# Designing an antibody Fv against ParE

How can an antibody cover a hydrophobic patch while satisfying the charges around it? The site considered here, on the plasmid stabilization system protein ParE from Verrucomicrobiaceae, mixes nonpolar helix and strand surfaces with glutamate, lysine and arginine. Burying the former is generally favorable, whereas burying a charge without a partner is costly.

Target sequence: MKIPVVILAGAESDIQHIYNRLSDQRDGAGDDFMEQLGGVIRQLEIFPQSAPQRMLGFRRALVPGYVYGLYYQIEPRGIMVHLIADLRQDPDMLLQKLRERLE

Starting design: VH: QVKLVESGGGVVQPGRSLRLSCEASGFPVLLVAIHWVRQAPGKGLEWVAVILPFGGYTYYADSVKGRFTISRDNSKNTVFMQMDSLRAEDTAVYYCHRESATPRGQIAYWGQGTLVTVSS VL: DIQMTQSPSTLSASVGDRVTITCRASQSVLNYLAWYQQKAGKAPKLLIYKASKLASGVPSRFSGSGSETDFTLTISSLQPDDVATYYCQQDLTFPWTFGQGTKVEIK

The predicted pose of the binder on its target:
């Protein structure tokens, strides 16, 4: 059983920023991140509830090998990816980013 | 700047094949769902197919299942639709389309369309 | 599949009139309904998403309402630039489906 994953505009921007930053730091790092992220997407398509619930009703999946979390909500039409963020940042800043992405 | 450009339309006989292209700029096609929507002359809009983000799934309208195949080439930032066993009722302008929610609201992006005419 | 039925098929009104177009779904689509405007020879343009939210750059004279199965697009004061065909579309589930369209004309 497969549920569509939708990458919302904010998360699309997050992915592009992360890709560029990692690629600037080391050759191939951005591509490896995209491969790991693709694996997370495939897992969510099959197991939408596999990641634990966190703040504001979001679920958070981890990107293997990286400090990034993928925040999503399950909606009737699909899995909505709202934010991909560095989990080492201030929790209050992360909460504010999530609130902004719900608008 | 986000842009979608369709190409590959033309006039073909029933039973023949065409391949449509949707070339994207301003965003990676890997990250978004890309849809094909068609419109027969003088008629309404009909959703045809979608390819989902990353090695994601494809879905087709019943009217084209088994005849049309949507695919993506990330190195060309392009989505393709292979149309086999074409029929007169496939005659339409074909649009590629993506959605985007931005900080200022939701935007829908459409190409200019490419005309496919299937006639003997 | 979810059938979308629009009415009226054609609507003729004067500049300044309030125009109302209705759309009914054969089963609930919650609030996953969009309205598109299409002018002759052009690609569709998104007006309303999520039943009632105004898309970027769309004049405020356009509004949407409704939920579940019954939806309405309203143009508060018709302008010459609003001559077009209007489509509702559900985006809850594949296959996505459109209404058959409503052609709006100026008298």
């Amino acid at each position: 059983m497969k549920i569509p994953v939708v990458i919302l505009a904010g998360a699309e921007s997050d992915i592009q920023h992360i890709y560029n930053r990692l690629s600037d730091q080391r050759d191939g790092a951005g591509d490896d991140f995209m491969e790991q992220l693709g694996g997370v997407i495939r897992q969510l398509e099959i197991f939408p509830q596999s990641a634990p619930q966190r703040m504001l009703g979001f679920r958070r999946a981890l990107v293997p090998g990286y400090v990034y979390g993928l925040y999503y909500q399950i909606e009737p039409r699909g899995i909505m990816v709202h934010l991909i963020a560095d989990l080492r940042q201030d929790p209050d800043m992360l909460l504010q980013k999530l609130r902004e992405r719900l608008e | 700047q986000v842009k979608l450009v369709e190409s590959g339309g033309g006039v073909v006989q029933p039973g023949r094949s065409l391949r449509l292209s949707c070339e994207a700029s301003g965003f990676p096609v890997l990250l978004v769902a890309i849809h094909w929507v068609r419109q027969a002359p003088g008629k309404g809009l009909e959703w045809v197919a979608v390819i989902l983000p990353f090695g994601g799934y494809t879905y087709y309208a019943d009217s084209v299942k088994g005849r049309f195949t949507i695919s993506r080439d990330n190195s060309k930032n392009t989505v393709f639709m292979q149309m086999d066993s074409l029929r007169a009722e496939d005659t339409a302008v074909y649009y590629c389309h993506r959605e985007s929610a931005t900080p200022r609201g939701q935007i829908a992006y459409w190409g200019q369309g490419t005309l496919v005419t299937v006639s003997s | 599949d979810i059938q979308m039925t629009q009415s009226p098929s054609t609507l003729s009104a004067s500049v300044g009139d309030r125009v109302t177009i209705t759309c009914r779904a054969s089963q609930s689509v919650l609030n996953y309904l969009a309205w598109y405007q299409q002018k002759a020879g052009k690609a569709p343009k998104l007006l309303i998403y999520k039943a009632s939210k105004l898309a970027s750059g769309v004049p405020s004279r356009f509004s949407g309402s409704g939920s579940e199965t019954d939806f309405t697009l309203t143009i508060s004061s018709l302008q010459p630039d609003d001559v077009a065909t209007y489509y509702c579309q559900q985006d809850l589930t594949f296959p996505w489906t459109f209404g058959q369209g409503t052609k709006v004309e100026i008298k």

Numbering is sequential along each chain. All structures and changes in binding described here are predictions, not measurements.

At the start, heavy-chain F54 lies against target I7, M34, L37, G38 and I41. Heavy-chain R98 forms a salt bridge with target E12, while heavy-chain E99 and light-chain D91 pair with target R77. Each round modifies the working design, the best so far, and is compared with it.

## Round 1: heavy-chain Y57H, light-chain L92Q

With Y57H/L92Q, predicted binding is greatly reduced. Originally, heavy-chain Y57 rests against target K2 and E45, and light-chain L92 against target P76 and R77. The variant cannot be placed reliably, so its contacts offer no explanation.

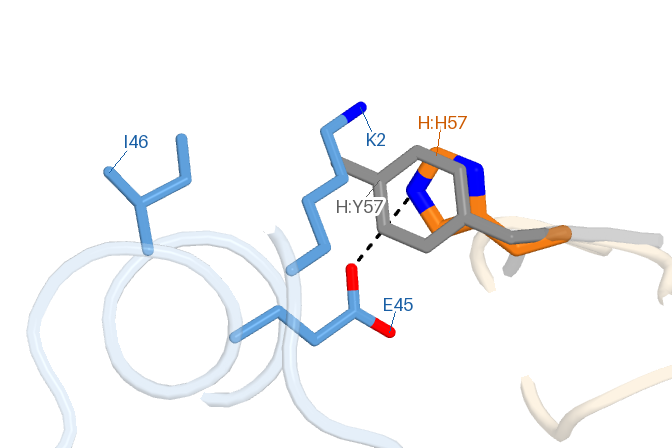
Heavy-chain Y57H near target K2, E45 and I46, with the old side chain gray, the new one orange and target residues blue. Only one of the repeated predictions is pictured each time, with dashes for its possible hydrogen bonds; the text follows the consensus of the predictions, so the two can differ.

## Round 2: light-chain Y32W/K50Y

Y32W/K50Y ranks worse. Light-chain Y32 hydrogen-bonds to target E75 and lies against target P76 and R77; tryptophan keeps only the arginine contact. Light-chain K50 grazes target E75, while its replacement makes no lasting contact. Light-chain D91 also trades its salt bridge to target R77 for a backbone hydrogen bond. The larger indole may fit this loop poorly.

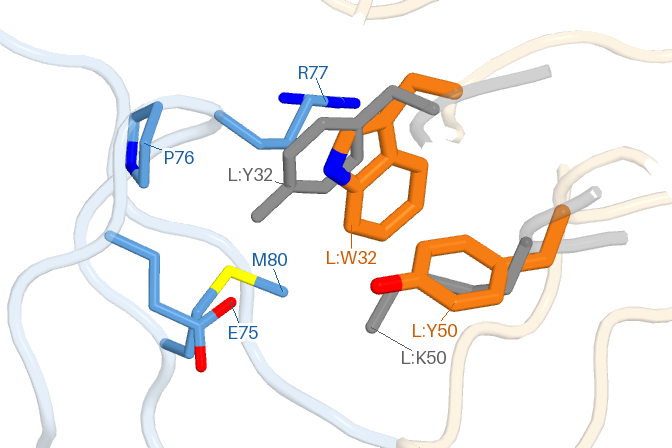
Light-chain Y32W/K50Y beside target E75, P76 and R77.

## Round 3: heavy-chain Y59L, light-chain D91T

Y59L/D91T sharply reduces predicted binding. Heavy-chain Y59 only brushes target K2, whereas light-chain D91 pairs with target R77. Threonine cannot supply that charge, but the variant's binding geometry is too uncertain to establish a cause.

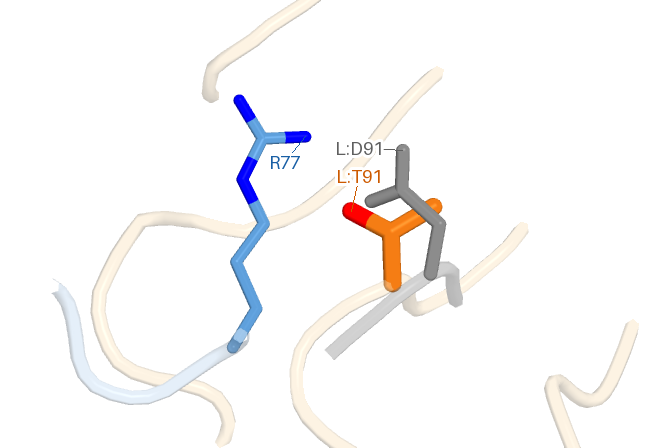
Light-chain D91T with target R77.

## Round 4: heavy-chain A101E/Q106R

A101E/Q106R improves predicted binding and becomes the working design. In CDR-H3, heavy-chain A101 hardly reaches target A9. Glutamate there packs against target L8, makes a backbone-to-backbone hydrogen bond with target A9, and takes over heavy-chain E99's salt bridge to target R77.

Heavy-chain position 106, previously without a stable contact, now puts a positive charge near target R77. The glutamate therefore looks the likelier source of the gain, although the pair is not separated.

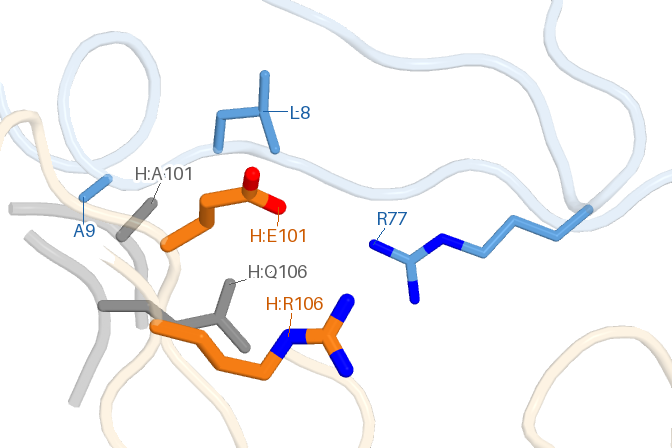
Heavy-chain A101E/Q106R with target L8, A9 and R77.

## Round 5: heavy-chain Y57L/Y59F, light-chain D91Y

Y57L/Y59F/D91Y ranks far worse. None of the new side chains holds a steady contact, so the heavy-chain tyrosines' contacts around target K2 and E45 vanish along with light-chain D91's salt bridge. Heavy-chain R106 moves away from target R77, but any relief from repulsion appears insufficient.

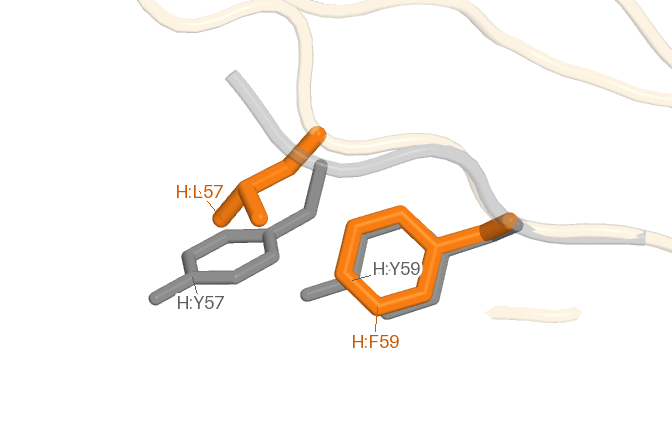
Heavy-chain Y57L/Y59F, with the old binder overlaid on the new pose and no target residue close enough to draw.

## Round 6: heavy-chain V32A, light-chain L92F

Predicted binding is much reduced by V32A/L92F. Shortening heavy-chain V32 removes a marginal contact with target E12. At light-chain 92, phenylalanine keeps leucine's contact with target P76 but loses target R77, and light-chain Y32 loses its hydrogen bond to target E75. The bulkier ring may disturb this corner, despite new packing between heavy-chain T102 and target A9.

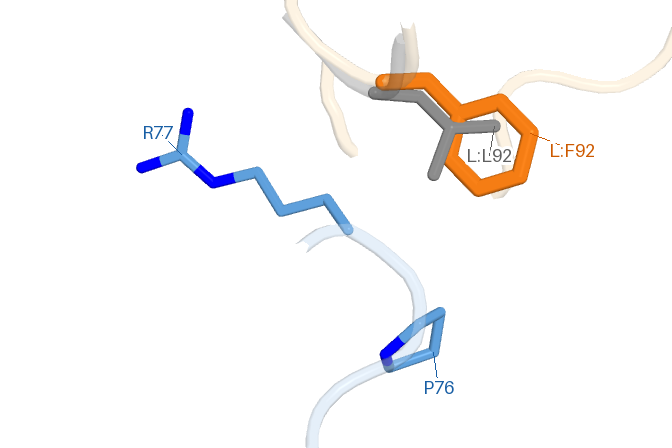
Light-chain L92F beside target P76 and R77.

## Round 7: heavy-chain Y57D/S100D, light-chain Y32L

The Y57D/S100D/Y32L variant ranks far worse. Heavy-chain D57 exchanges tyrosine's packing for a salt bridge with target K2, and heavy-chain E99 pairs with target R77 again. However, heavy-chain D100, replacing a serine that skims target A9, brings negative charge close to target E12. Light-chain L32 retains only target R77, which light-chain L92 now misses. Repulsion and lost packing plausibly outweigh the added salt bridges.

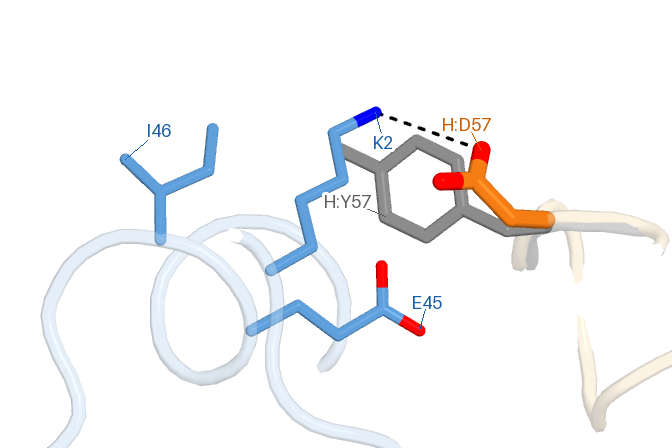
Heavy-chain Y57D near target K2, E45 and I46.

## Round 8: heavy-chain G55S/Y57T, light-chain F94Y

G55S/Y57T/F94Y ranks better and is carried forward. In CDR-H2, heavy-chain G55 has no stable contact and Y57 simply leans on target K2 and E45. Their replacements both hydrogen-bond to target E45: short hydroxyl side chains seem well suited to this helical carboxylate.

Light-chain Y94 preserves phenylalanine's packing on target P4. Meanwhile, heavy-chain F54 shifts from target I7 to I15, and heavy-chain L31 gains target Q16. The improvement belongs to the combination.

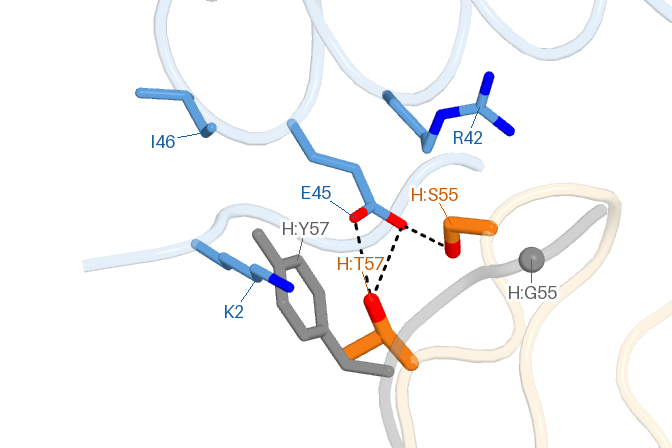
Heavy-chain G55S/Y57T with target K2, R42, E45 and I46.

## Round 9: heavy-chain P28F/S55R

P28F/S55R reduces predicted binding. Phenylalanine extends heavy-chain P28's contact with target Q16 to target Y19. Arginine, however, gives up serine's hydrogen bond to target E45 and approaches the like charge of target R42; heavy-chain T57 loses its bond too. A nearby glutamate does not guarantee a salt bridge when another arginine sits beside it.

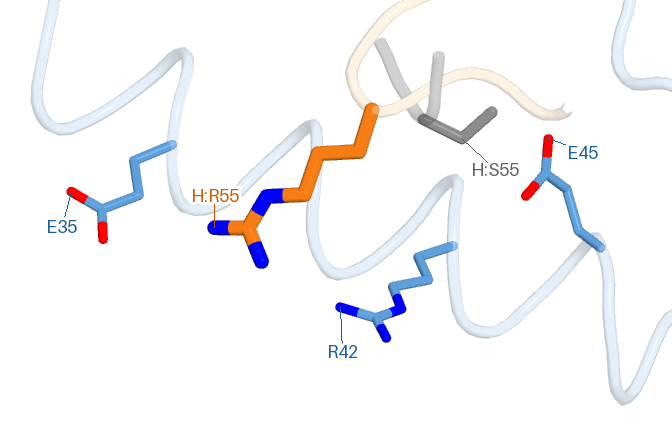
Heavy-chain S55R among target E35, R42 and E45.

## Round 10: heavy-chain T57H/E101Q

T57H/E101Q ranks worse. Heavy-chain H57 leaves target E45 to pack against and hydrogen-bond with target K2. Heavy-chain Q101 keeps the contacts with target L8 and A9 but cannot form the salt bridge to target R77. Heavy-chain E99 and light-chain D91 pair with that arginine instead, suggesting that the placement of a charge matters, although the histidine may also be responsible.

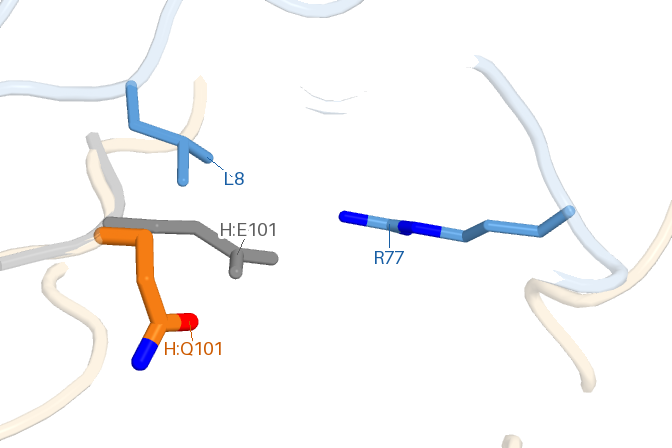
Heavy-chain E101Q with target L8 and R77.

## Round 11: heavy-chain L52N/P53L, light-chain Y32V

Under L52N/P53L/Y32V, predicted binding is strongly reduced. Heavy-chain N52 loses leucine's packing on target P4, and light-chain V32 loses tyrosine's contacts with target E75 and P76. Heavy-chain L53 adds target V5 to proline's contact with target I7, but heavy-chain T57 releases target E45. New salt bridges, including light-chain K50 with target E75, apparently cannot compensate.

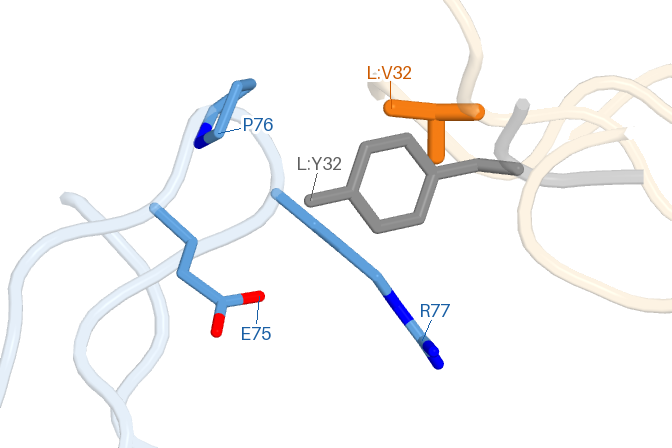
Light-chain Y32V beside target E75, P76 and R77.

## Round 12: heavy-chain P53Y/Y59Q

P53Y/Y59Q ranks far worse. Heavy-chain Y53 spreads beyond target I7 to V5 and V6, while heavy-chain Q59 drops faint contacts with target K2 and P4. Light-chain D91 regains target R77. These contacts do not explain so large a decline; losing proline's backbone constraint is one possibility.

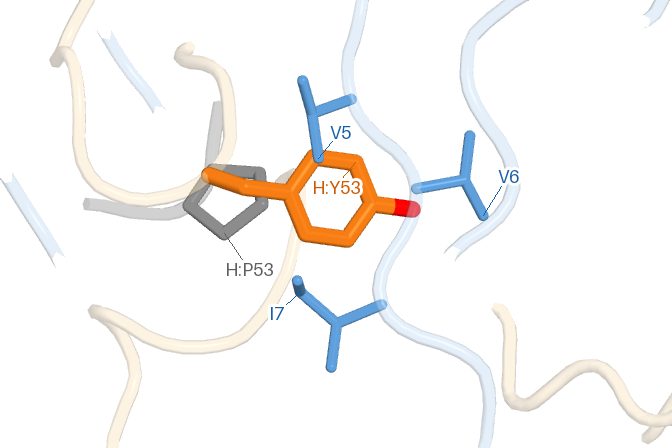
Heavy-chain P53Y along target V5, V6 and I7.

## Round 13: light-chain Y32F/K50F

Y32F/K50F leaves predicted binding essentially unchanged, and the working design stays. Light-chain F32 keeps the packing on target P76 and R77 without the hydrogen bond to target E75. Light-chain F50 replaces a like-charge approach to target R77 with packing. Either the tyrosine hydroxyl matters little, or the two effects cancel.

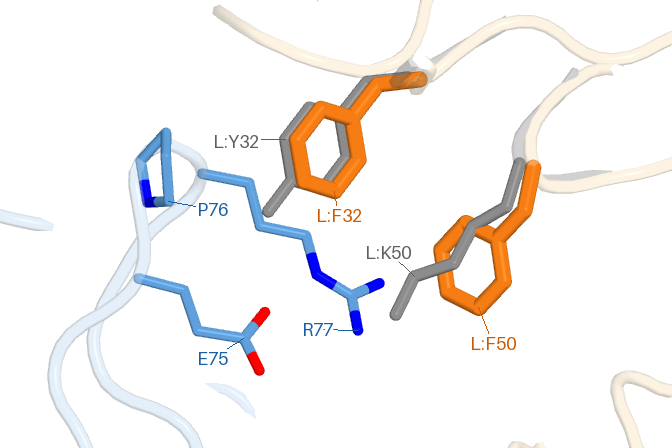
Light-chain Y32F/K50F beside target E75, P76 and R77.

## Round 14: heavy-chain P28T/P53T, light-chain Y32H

A large reduction in predicted binding follows P28T/P53T/Y32H. Heavy-chain T28 converts packing on target Q16 into a hydrogen bond, and heavy-chain T53 reaches target V5 as well as I7. Yet heavy-chain F54 slips from target I15 back to I7, and light-chain H32 loses target E75 and P76. Altered loop shape and poorer packing could both contribute.

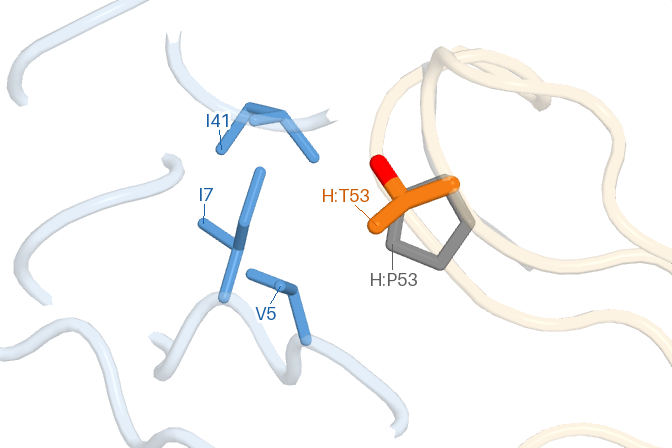
Heavy-chain P53T near target V5, I7 and I41.

## Round 15: heavy-chain P53L/P103H

P53L/P103H ranks worse. Heavy-chain position 103 only grazes target E103 with either residue. As in round 11, heavy-chain L53 gains target V5, while heavy-chain T57 loses target E45, heavy-chain F54 loses target I15, and heavy-chain L31 loses target Q16. This recurrence suggests that proline 53 helps position the surrounding heavy-chain residues.

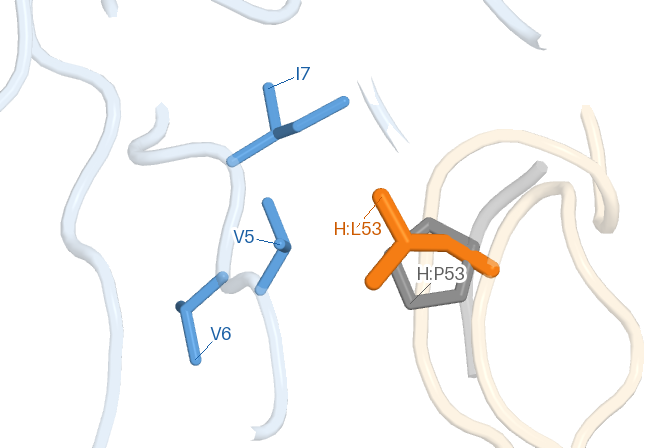
Heavy-chain P53L along target V5, V6 and I7.

## Round 16: heavy-chain S55Y/R98H

With S55Y/R98H, the design ranks far worse. Heavy-chain Y55 lies against target R42 instead of hydrogen-bonding to target E45, and heavy-chain H98 loses arginine's salt bridge to target E12. Both glutamates thus lose a partner, which probably outweighs light-chain D91's renewed pairing with target R77.

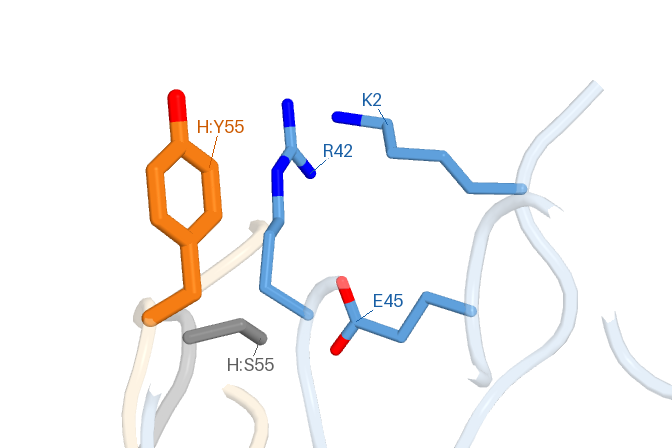
Heavy-chain S55Y with target K2, R42 and E45.

## The resulting design

The best design comes from round 8 and combines heavy-chain G55S/Y57T/A101E/Q106R with light-chain F94Y. It ranks far better than the start, and its interface is predicted with confidence.

Final design: VH: QVKLVESGGGVVQPGRSLRLSCEASGFPVLLVAIHWVRQAPGKGLEWVAVILPFSGTTYYADSVKGRFTISRDNSKNTVFMQMDSLRAEDTAVYYCHRESETPRGRIAYWGQGTLVTVSS VL: DIQMTQSPSTLSASVGDRVTITCRASQSVLNYLAWYQQKAGKAPKLLIYKASKLASGVPSRFSGSGSETDFTLTISSLQPDDVATYYCQQDLTYPWTFGQGTKVEIK

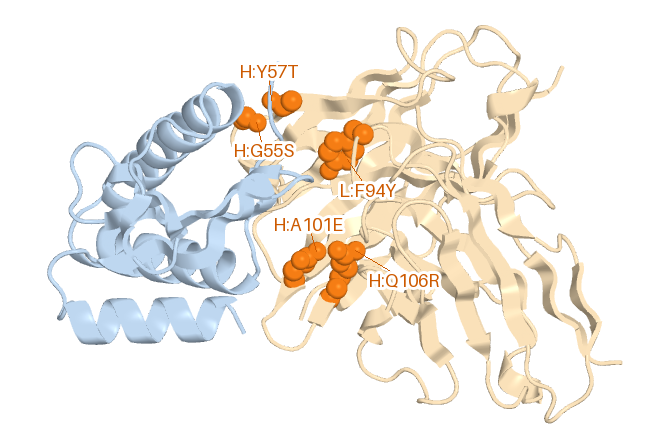
The whole final complex, with the target pale blue, the binder pale orange and side chains that differ from the start as orange spheres.

## What this target wants

The predictions favor a hydrophobic center: aromatic heavy-chain F54 against target I15, M34, L37, G38 and I41, supported by heavy-chain L31, L52 and P53. Around it, they favor small hydroxyl side chains at heavy-chain 55 and 57 for target E45, arginine at heavy-chain 98 for target E12, and glutamate at heavy-chain 101 for target R77.

On the light chain, they favor tyrosine or phenylalanine at 32 and leucine at 92 against target P76 and R77, with an aromatic ring at 94 on target P4.

Because the substitutions come in groups, individual preferences remain inferences. The predictions argue against replacing heavy-chain P53, adding bulk at heavy-chain 55, or placing like charges beside target E12 and R42. Extra contacts seem to offer little when they displace well-matched ones.